# Side-chain replacements in a minibinder against a DUF7007 protein

The target was a DUF7007 domain-containing protein from Alphaproteobacteria.

Target sequence: MICHSTAGHGGFHLSPERNGKVHAGIRAADGFYEEDECWAIVAFTFPRLFTSFERRCAERTMKDGFPDALEAITGNVLQPGESWKKDERTFLAEHADRWIVVSAITCDHEKEFVEVIATRGAKRGPGTEERRFLVPSAEYEVGRFGFVIDPDRHDAYDGPSSFAGWQGRRAS

Starting binder: MNYEFKTDDGKKIWLNLRSDEEEELREDLRRFGFDKATVEIEMDDRYIYITAEYSDGSKIRMKARRR

Structure prediction before any mutation:
Amino acid sequence: MICHSTAGHGGFHLSPERNGKVHAGIRAADGFYEEDECWAIVAFTFPRLFTSFERRCAERTMKDGFPDALEAITGNVLQPGESWKKDERTFLAEHADRWIVVSAITCDHEKEFVEVIATRGAKRGPGTEERRFLVPSAEYEVGRFGFVIDPDRHDAYDGPSSFAGWQGRRAS
Amino acid sequence: MNYEFKTDDGKKIWLNLRSDEEEELREDLRRFGFDKATVEIEMDDRYIYITAEYSDGSKIRMKARRR
């Protein structure tokens, strides 16, 4: 790692010439690349500045965080399971109108059930509609991107909550 | 990121949090069931520790492994 911070995070500041070599879909307009995921952009674009270990880490980071750019650069299509971000986009697009669990607790009031709070498409933010369901404990599994409610198998729940102080929220 | 928290009294709480950055974590906690609580967050190398205290004095204390 040759991170020498002008921003204090071990980030990179590329000259306009070098910044122009970064793929347009992931290029920072000001040429600054912070250490987190963005260092991988620099390592992928200029691999000779990095160790073989850093290059392997950068390739995984590019796959998981910048799949579109990586596909454009390499010409290869990332398959299901090869990109966290691509898999997440596919999942959320497929379930945009589905209730996806965002929090869950062992239910005190219905044995062998989990009380879950779900939102449509796992959205978060002010005014987001929340709904509760009971899911059998034997069936509940968090999953990579959240458990998807099946309305034919999981009942809406309006009983007492196992979350202390929970009052619920409804869309107006 | 899906986190499994375990409370002091043995319950499991599963939360789909954006990150373990404190400000985002506080925002997510407020929006998904802890909006009436005063939340204290502590972290070490392995765990996130959350205490949620409600106005009636009830508390939830829980921890999850960091990612």
């Amino acid at each position: 790692m040759i991170c020498h911070s002008t921003a204090g995070h071990g980030g990179f500041h590329l000259s306009p010439e070098r910044n122009g070599k970064v793929h347009a879909g992931i290029r920072a307009a000001d040429g600054f690349y912070e250490e987190d995921e963005c260092w991988a952009i620099v390592a992928f674009t200029f691999p000779r500045l990095f160790t073989s270990f850093e290059r392997r880490c950068a390739e995984r980071t590019m796959k998981d965080g910048f799949p579109d750019a990586l596909e454009a650069i390499t010409g290869n299509v990332l398959q299901p399971g090869e990109s966290w971000k691509k898999d997440e986009r596919t999942f959320l697009a497929e379930h945009a109108d589905r209730w996806i669990v965002v929090s869950a607790i062992t239910c005190d009031h219905e044995k062998e059930f989990v009380e879950v709070i779900a939102t449509r498409g796992a959205k978060r933010g002010p005014g987001t509609e929340e709904r509760r369901f009971l899911v059998p404990s034997a069936e509940y599994e968090v999953g990579r991107f959240g458990f998807v409610i099946d309305p034919d198998r999981h009942d809406a729940y309006d009983g007492p909550s196992s979350f202390a102080g929970w009052q619920g929220r409804r869309a107006s | 990121m899906n986190y499994e928290f375990k409370t002091d009294d043995g319950k499991k709480i599963w939360l789909n949090l954006r990150s373990d950055e404190e400000e985002e974590l506080r925002e997510d906690l407020r929006r998904f069931g802890f909006d009436k609580a005063t939340v204290e967050i502590e972290m070490d190398d392995r765990y996130i520790y959350i205490t949620a205290e409600y106005s009636d004095g009830s508390k939830i204390r829980m921890k999850a492994r960091r990612r």

Every structure and binding outcome described here was computed rather than measured.

## R31Y/K36R/Y54F

The R31Y/K36R/Y54F mutant was predicted to bind better than the starting design and became the current lead. In a binder loop, R31 had made a backbone hydrogen bond to target R169, whereas Y31 lay against target G125 and P126, a surface that plausibly suits a flat ring. Binder position 36 lost touch with target Q167. On the binder's fourth strand, F54 still covered target A164 and G165, without the tyrosine's hydrogen bond. No single replacement could be credited.

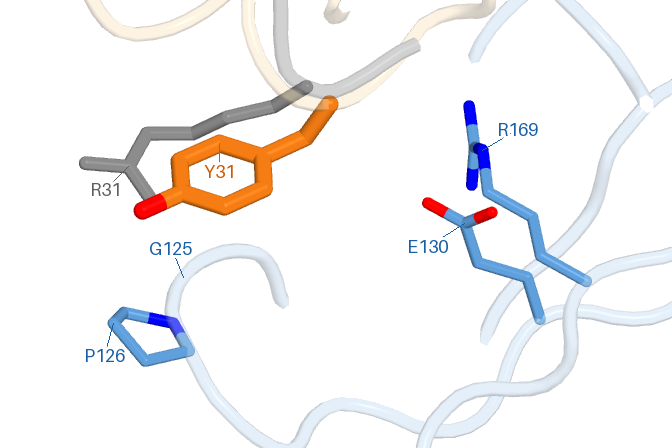
R31Y near target G125, P126, E130 and R169, with the old side chain gray, the new one orange and target residues blue. The close-ups each come from a single predicted structure, whose polar contacts are dashed; the text goes by what most predictions agree on, which may be fewer bonds.

## K11A/L15K/F32E

With K11A/L15K/F32E, the modelled interaction got weaker. On the binder's second strand, A11 lost the lysine's salt bridge to target D108. Binder K15 and E32 both hydrogen-bonded to target S103, but the phenylalanine's packing against target V102 and R124 was gone. Putting charges where nonpolar side chains had been may have cost more than the new bonds returned.

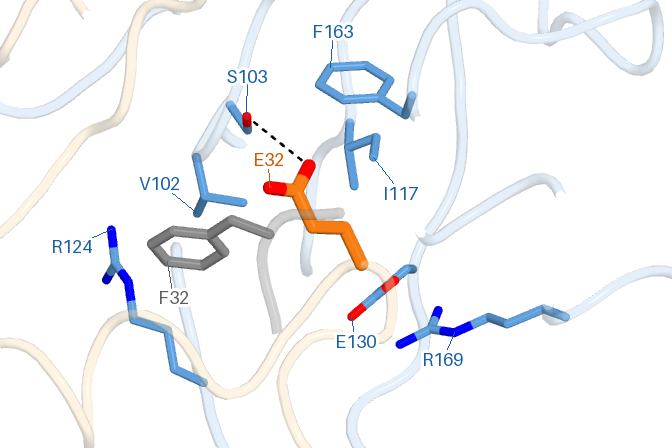
F32E among target V102, S103, R124, E130 and F163.

## E21R

E21R improved predicted binding and was carried into the current lead. The glutamate, in a binder loop, had no lasting target contact, and the arginine only grazed target D36. Elsewhere, binder Y31 gained hydrogen bonds to target E130 and R169 while leaving P126. A positive charge near target E35 and D36 may have helped, although so faint a contact did not fully explain the gain.

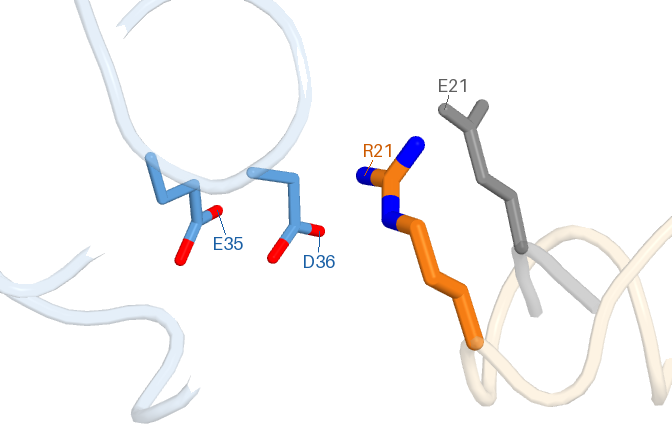
E21R beside target E35 and D36.

## N2V/F32S/G33P

The modelled interaction grew stronger with N2V/F32S/G33P, and this mutant became the current lead. On the binder's first strand, V2 kept the contact with target V142 but gave up a hydrogen bond to the G143 backbone. In the binder loop, S32 exchanged the phenylalanine's packing for hydrogen bonds to target E130 and R169. P33 settled against target I117 and F163, where glycine had made only glancing contacts. Proline may have both filled a nonpolar patch and stiffened the loop, but its contribution was not isolated.

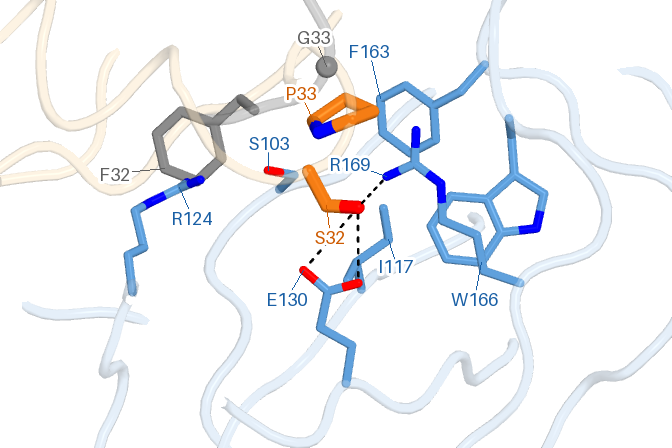
F32S/G33P with target I117, E130, F163 and R169.

## D28Y/S32E/D35E

D28Y/S32E/D35E was predicted to bind worse than the current lead. Y28, in the binder's helix, touched target R124 as the aspartate had. Binder E32 reached target W166 but lost the serine's hydrogen bonds and brought its charge against target E130, probably an unfavorable pairing. Binder E35 did not keep the aspartate's salt bridge to target R169.

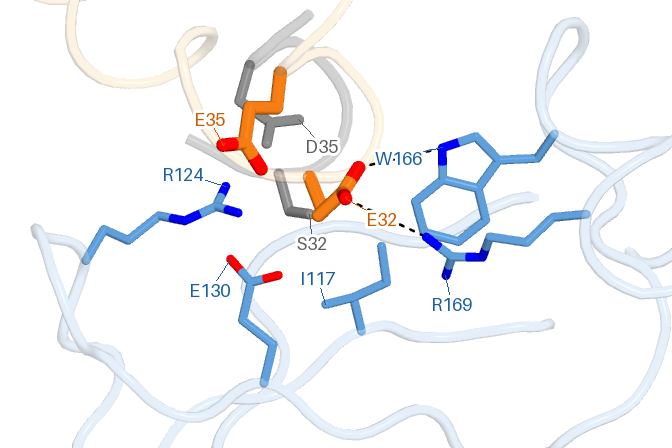
S32E/D35E near target R124, E130, W166 and R169.

## I60T

I60T left predicted binding essentially unchanged and was not adopted. On the binder's fifth strand, isoleucine had rested against target A164, which the smaller, more polar threonine only brushed. That contact therefore seemed to contribute little.

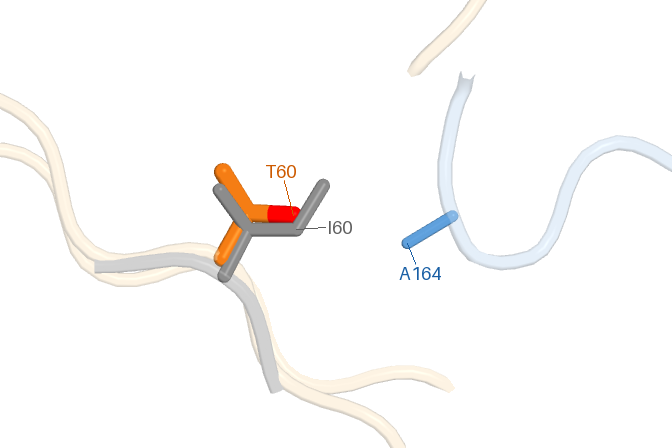
I60T next to target A164.

## V2I/W14Q/S32A

The modelled interaction became far weaker with V2I/W14Q/S32A. Binder I2 still met target V142. On the second binder strand, Q14 kept the backbone pairing with target A104 and hydrogen-bonded to Y140, but lost the tryptophan's packing against A104, I105, V114 and Y140. Binder A32 had no hydroxyl and held only a backbone hydrogen bond to target E130. Losing the large ring was a likely cause, though the loop change could have added to it.

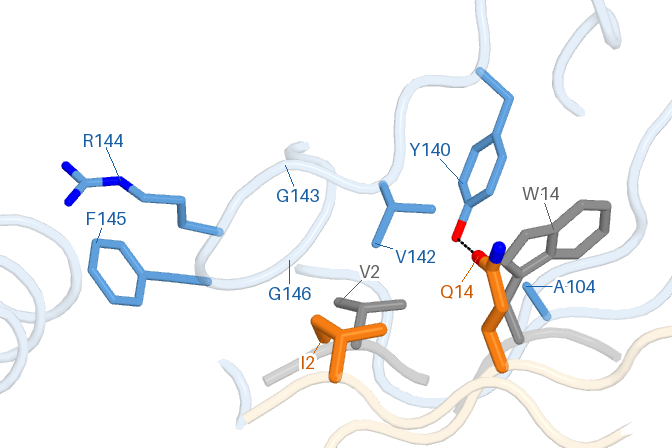
W14Q/V2I with target A104, Y140, V142 and G143.

## M1H/K12R/S32R

Predicted binding was worse for M1H/K12R/S32R. Binder H1 still lay against target W84, and binder R12 preserved the backbone pairing with target T106. Binder R32 formed a salt bridge to target E130 and touched W166, but lost the serine's bond to R169. A long, positive side chain may have fitted poorly so near that arginine, despite the new ion pair.

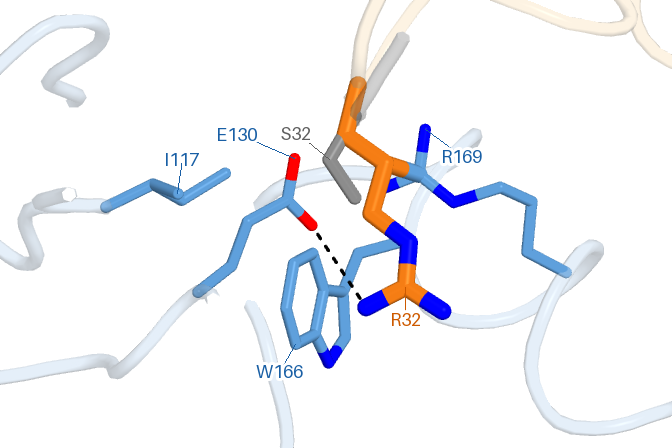
S32R among target I117, E130, W166 and R169.

## L15F/Y31R/I60L

L15F/Y31R/I60L weakened the modelled interaction. Binder F15 met target S103 as leucine had, while binder L60 lost target A164. Restoring arginine at binder position 31 traded the ring's contacts with target R124, G125 and P126 for one with V102. Binder W14 also lost target V114, and binder P33 lost target I117. The result was consistent with tyrosine being useful at 31, without proving it.

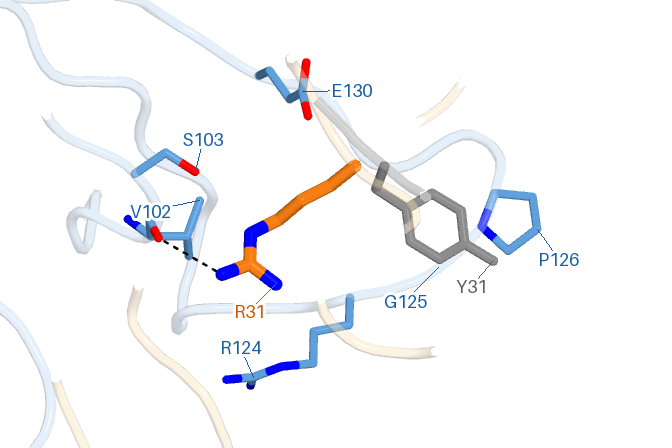
Y31R near target V102, R124, G125 and P126.

## W14R

The single mutant W14R was predicted to bind far worse, and no reliable placement on the target emerged. Binder W14 had nestled among target A104, I105, V114, Y140 and V142. A flexible, charged arginine presumably could not stand in for a broad ring on this largely nonpolar surface, which marked the tryptophan as an anchor.

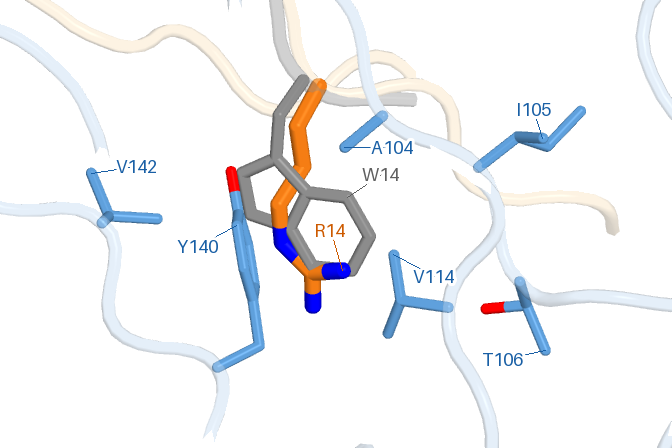
W14R with target A104, I105, V114, Y140 and V142.

## M1D/D35M/R66K

M1D/D35M/R66K gave a weaker modelled interaction. Binder D1 remained against target W84, although a carboxylate is generally a poorer partner for a tryptophan face than methionine is. Binder M35 lost the salt bridge to target R169. Position 66, at the binder's tail, made no persistent contact with either side chain.

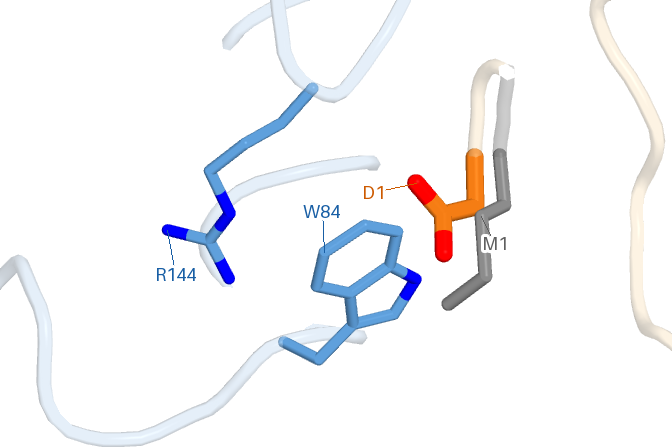
M1D near target W84 and R144.

## I13Y/W14F/R67N

The I13Y/W14F/R67N mutant was predicted to bind worse. Binder Y13 kept target I105, reached F163 and hydrogen-bonded to the A164 backbone. Binder F14 held target A104 and V142 and picked up T106, but no longer reached I105, V114 or Y140. Binder position 67 stayed off the interface. The smaller ring at 14 probably covered too little of the site, even with added contacts next door.

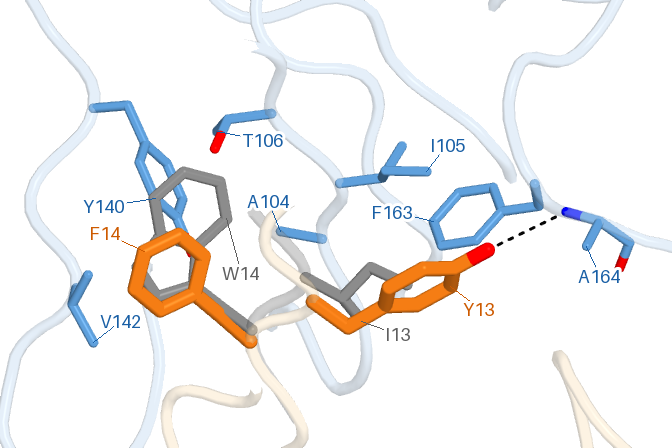
W14F/I13Y with target A104, I105, Y140, V142, F163 and A164.

## K11E/Y31Q/R36N

Modelled binding also weakened with K11E/Y31Q/R36N. Binder E11 turned the salt bridge with target D108 into a meeting of negative charges. Binder Q31 kept target R124 and hydrogen-bonded to the G125 backbone, but lost the ring's packing against G125 and P126. Binder N36 removed a positive charge from beside target R169, a possible relief that evidently did not offset the other changes.

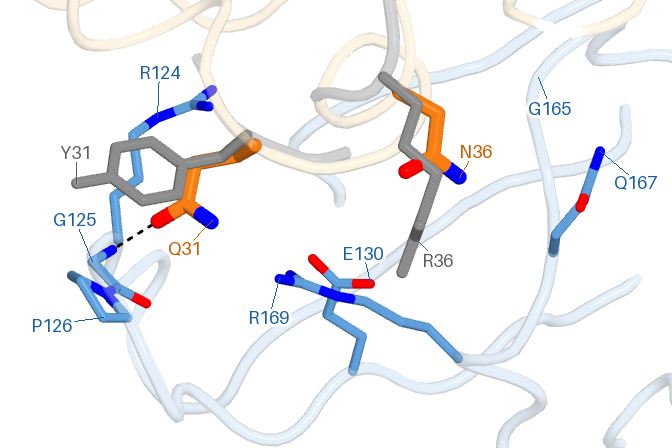
Y31Q/R36N near target R124, G125, P126 and R169.

## V2Y/K11H/R67W

For V2Y/K11H/R67W, predicted binding was about the same, so the current lead stayed. Binder Y2 spread beyond target V142 onto V101, V102, F145 and G146, while binder M1 lost target W84. Binder H11 hydrogen-bonded to target D108 in place of the salt bridge, and binder W67 found no stable partner. The wider contact brought no net gain, perhaps because losses balanced it.

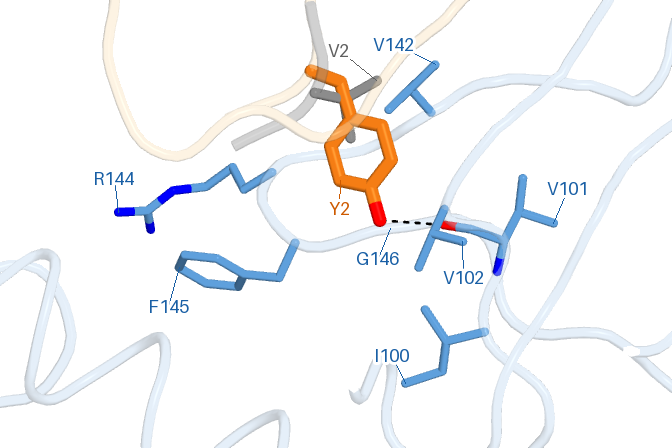
V2Y among target V101, V102, V142, F145 and G146.

## L15E/S32A/F54L

L15E/S32A/F54L was predicted to bind far worse, with no dependable bound arrangement from which to read new contacts. It put a charge on the binder leucine facing target S103, removed the hydroxyl that could bond to target E130 and R169, and took away the ring over target A164 and G165. Any of these could have contributed.

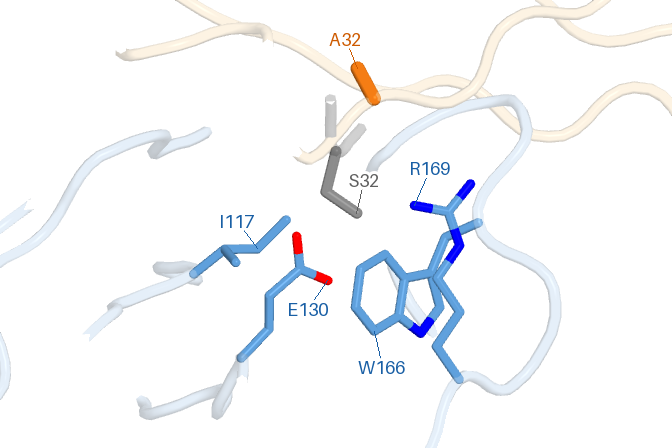
S32A, overlaid on the current lead's pose, with target I117, E130, W166 and R169.

## D35N

D35N made little difference to the modelled interaction and was not kept. The neutral asparagine in the binder loop lost the salt bridge to target R169, so that bridge appeared dispensable. This suggested that the earlier mutants containing D35E or D35M had suffered for other reasons.

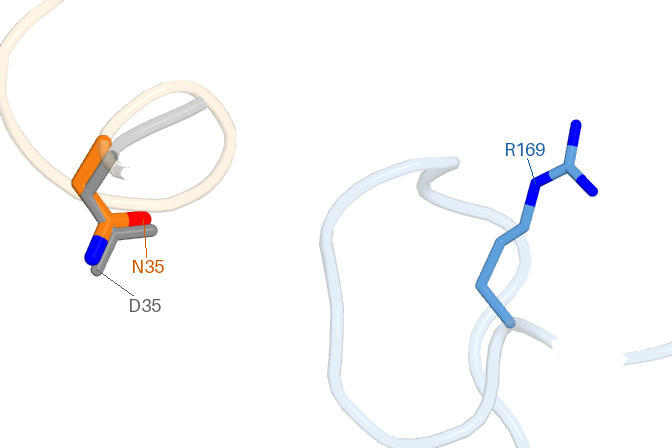
D35N beside target R169.

## The final design

The best design carried N2V/E21R/R31Y/F32S/G33P/K36R/Y54F. It was predicted to bind far better than the starting design, with a confidently modelled interface.

Final binder: MVYEFKTDDGKKIWLNLRSDREEELREDLRYSPFDRATVEIEMDDRYIYITAEFSDGSKIRMKARRR

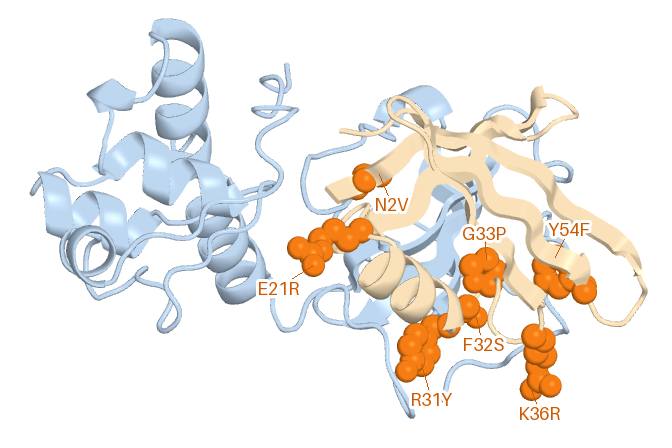
The final complex, with the target pale blue, the binder pale orange and side chains that differ from the start as orange spheres.

## What this target wants

The predictions favored a binder strand whose backbone paired with target V102, A104 and T106, anchored by tryptophan at binder position 14. Arginine there was severely damaging by itself, and mutants containing glutamine or phenylalanine also lost ground. Nearby, the better models had leucine at binder 15 and a hydrogen-bond donor, lysine or histidine, at binder 11 facing target D108. Mutants with a charge at 15, or alanine or glutamate at 11, fared worse.

In the binder loop, the predictions favored Y31 against target R124 to P126, a small hydroxyl at 32 between target E130 and R169, and P33 against target I117 and F163. Every mutant with alanine, glutamate or arginine at 32 was predicted to bind worse. These preferences, like those for V2 against target V142 and F54 over target A164 and G165, came from combined replacements and remained tentative.

Arginine at binder 21, near target E35 and D36, improved predicted binding on its own. Binder positions 35 and 60 tolerated asparagine and threonine respectively, and extra peripheral contacts did not appear to make up for weakening the tryptophan anchor or the loop.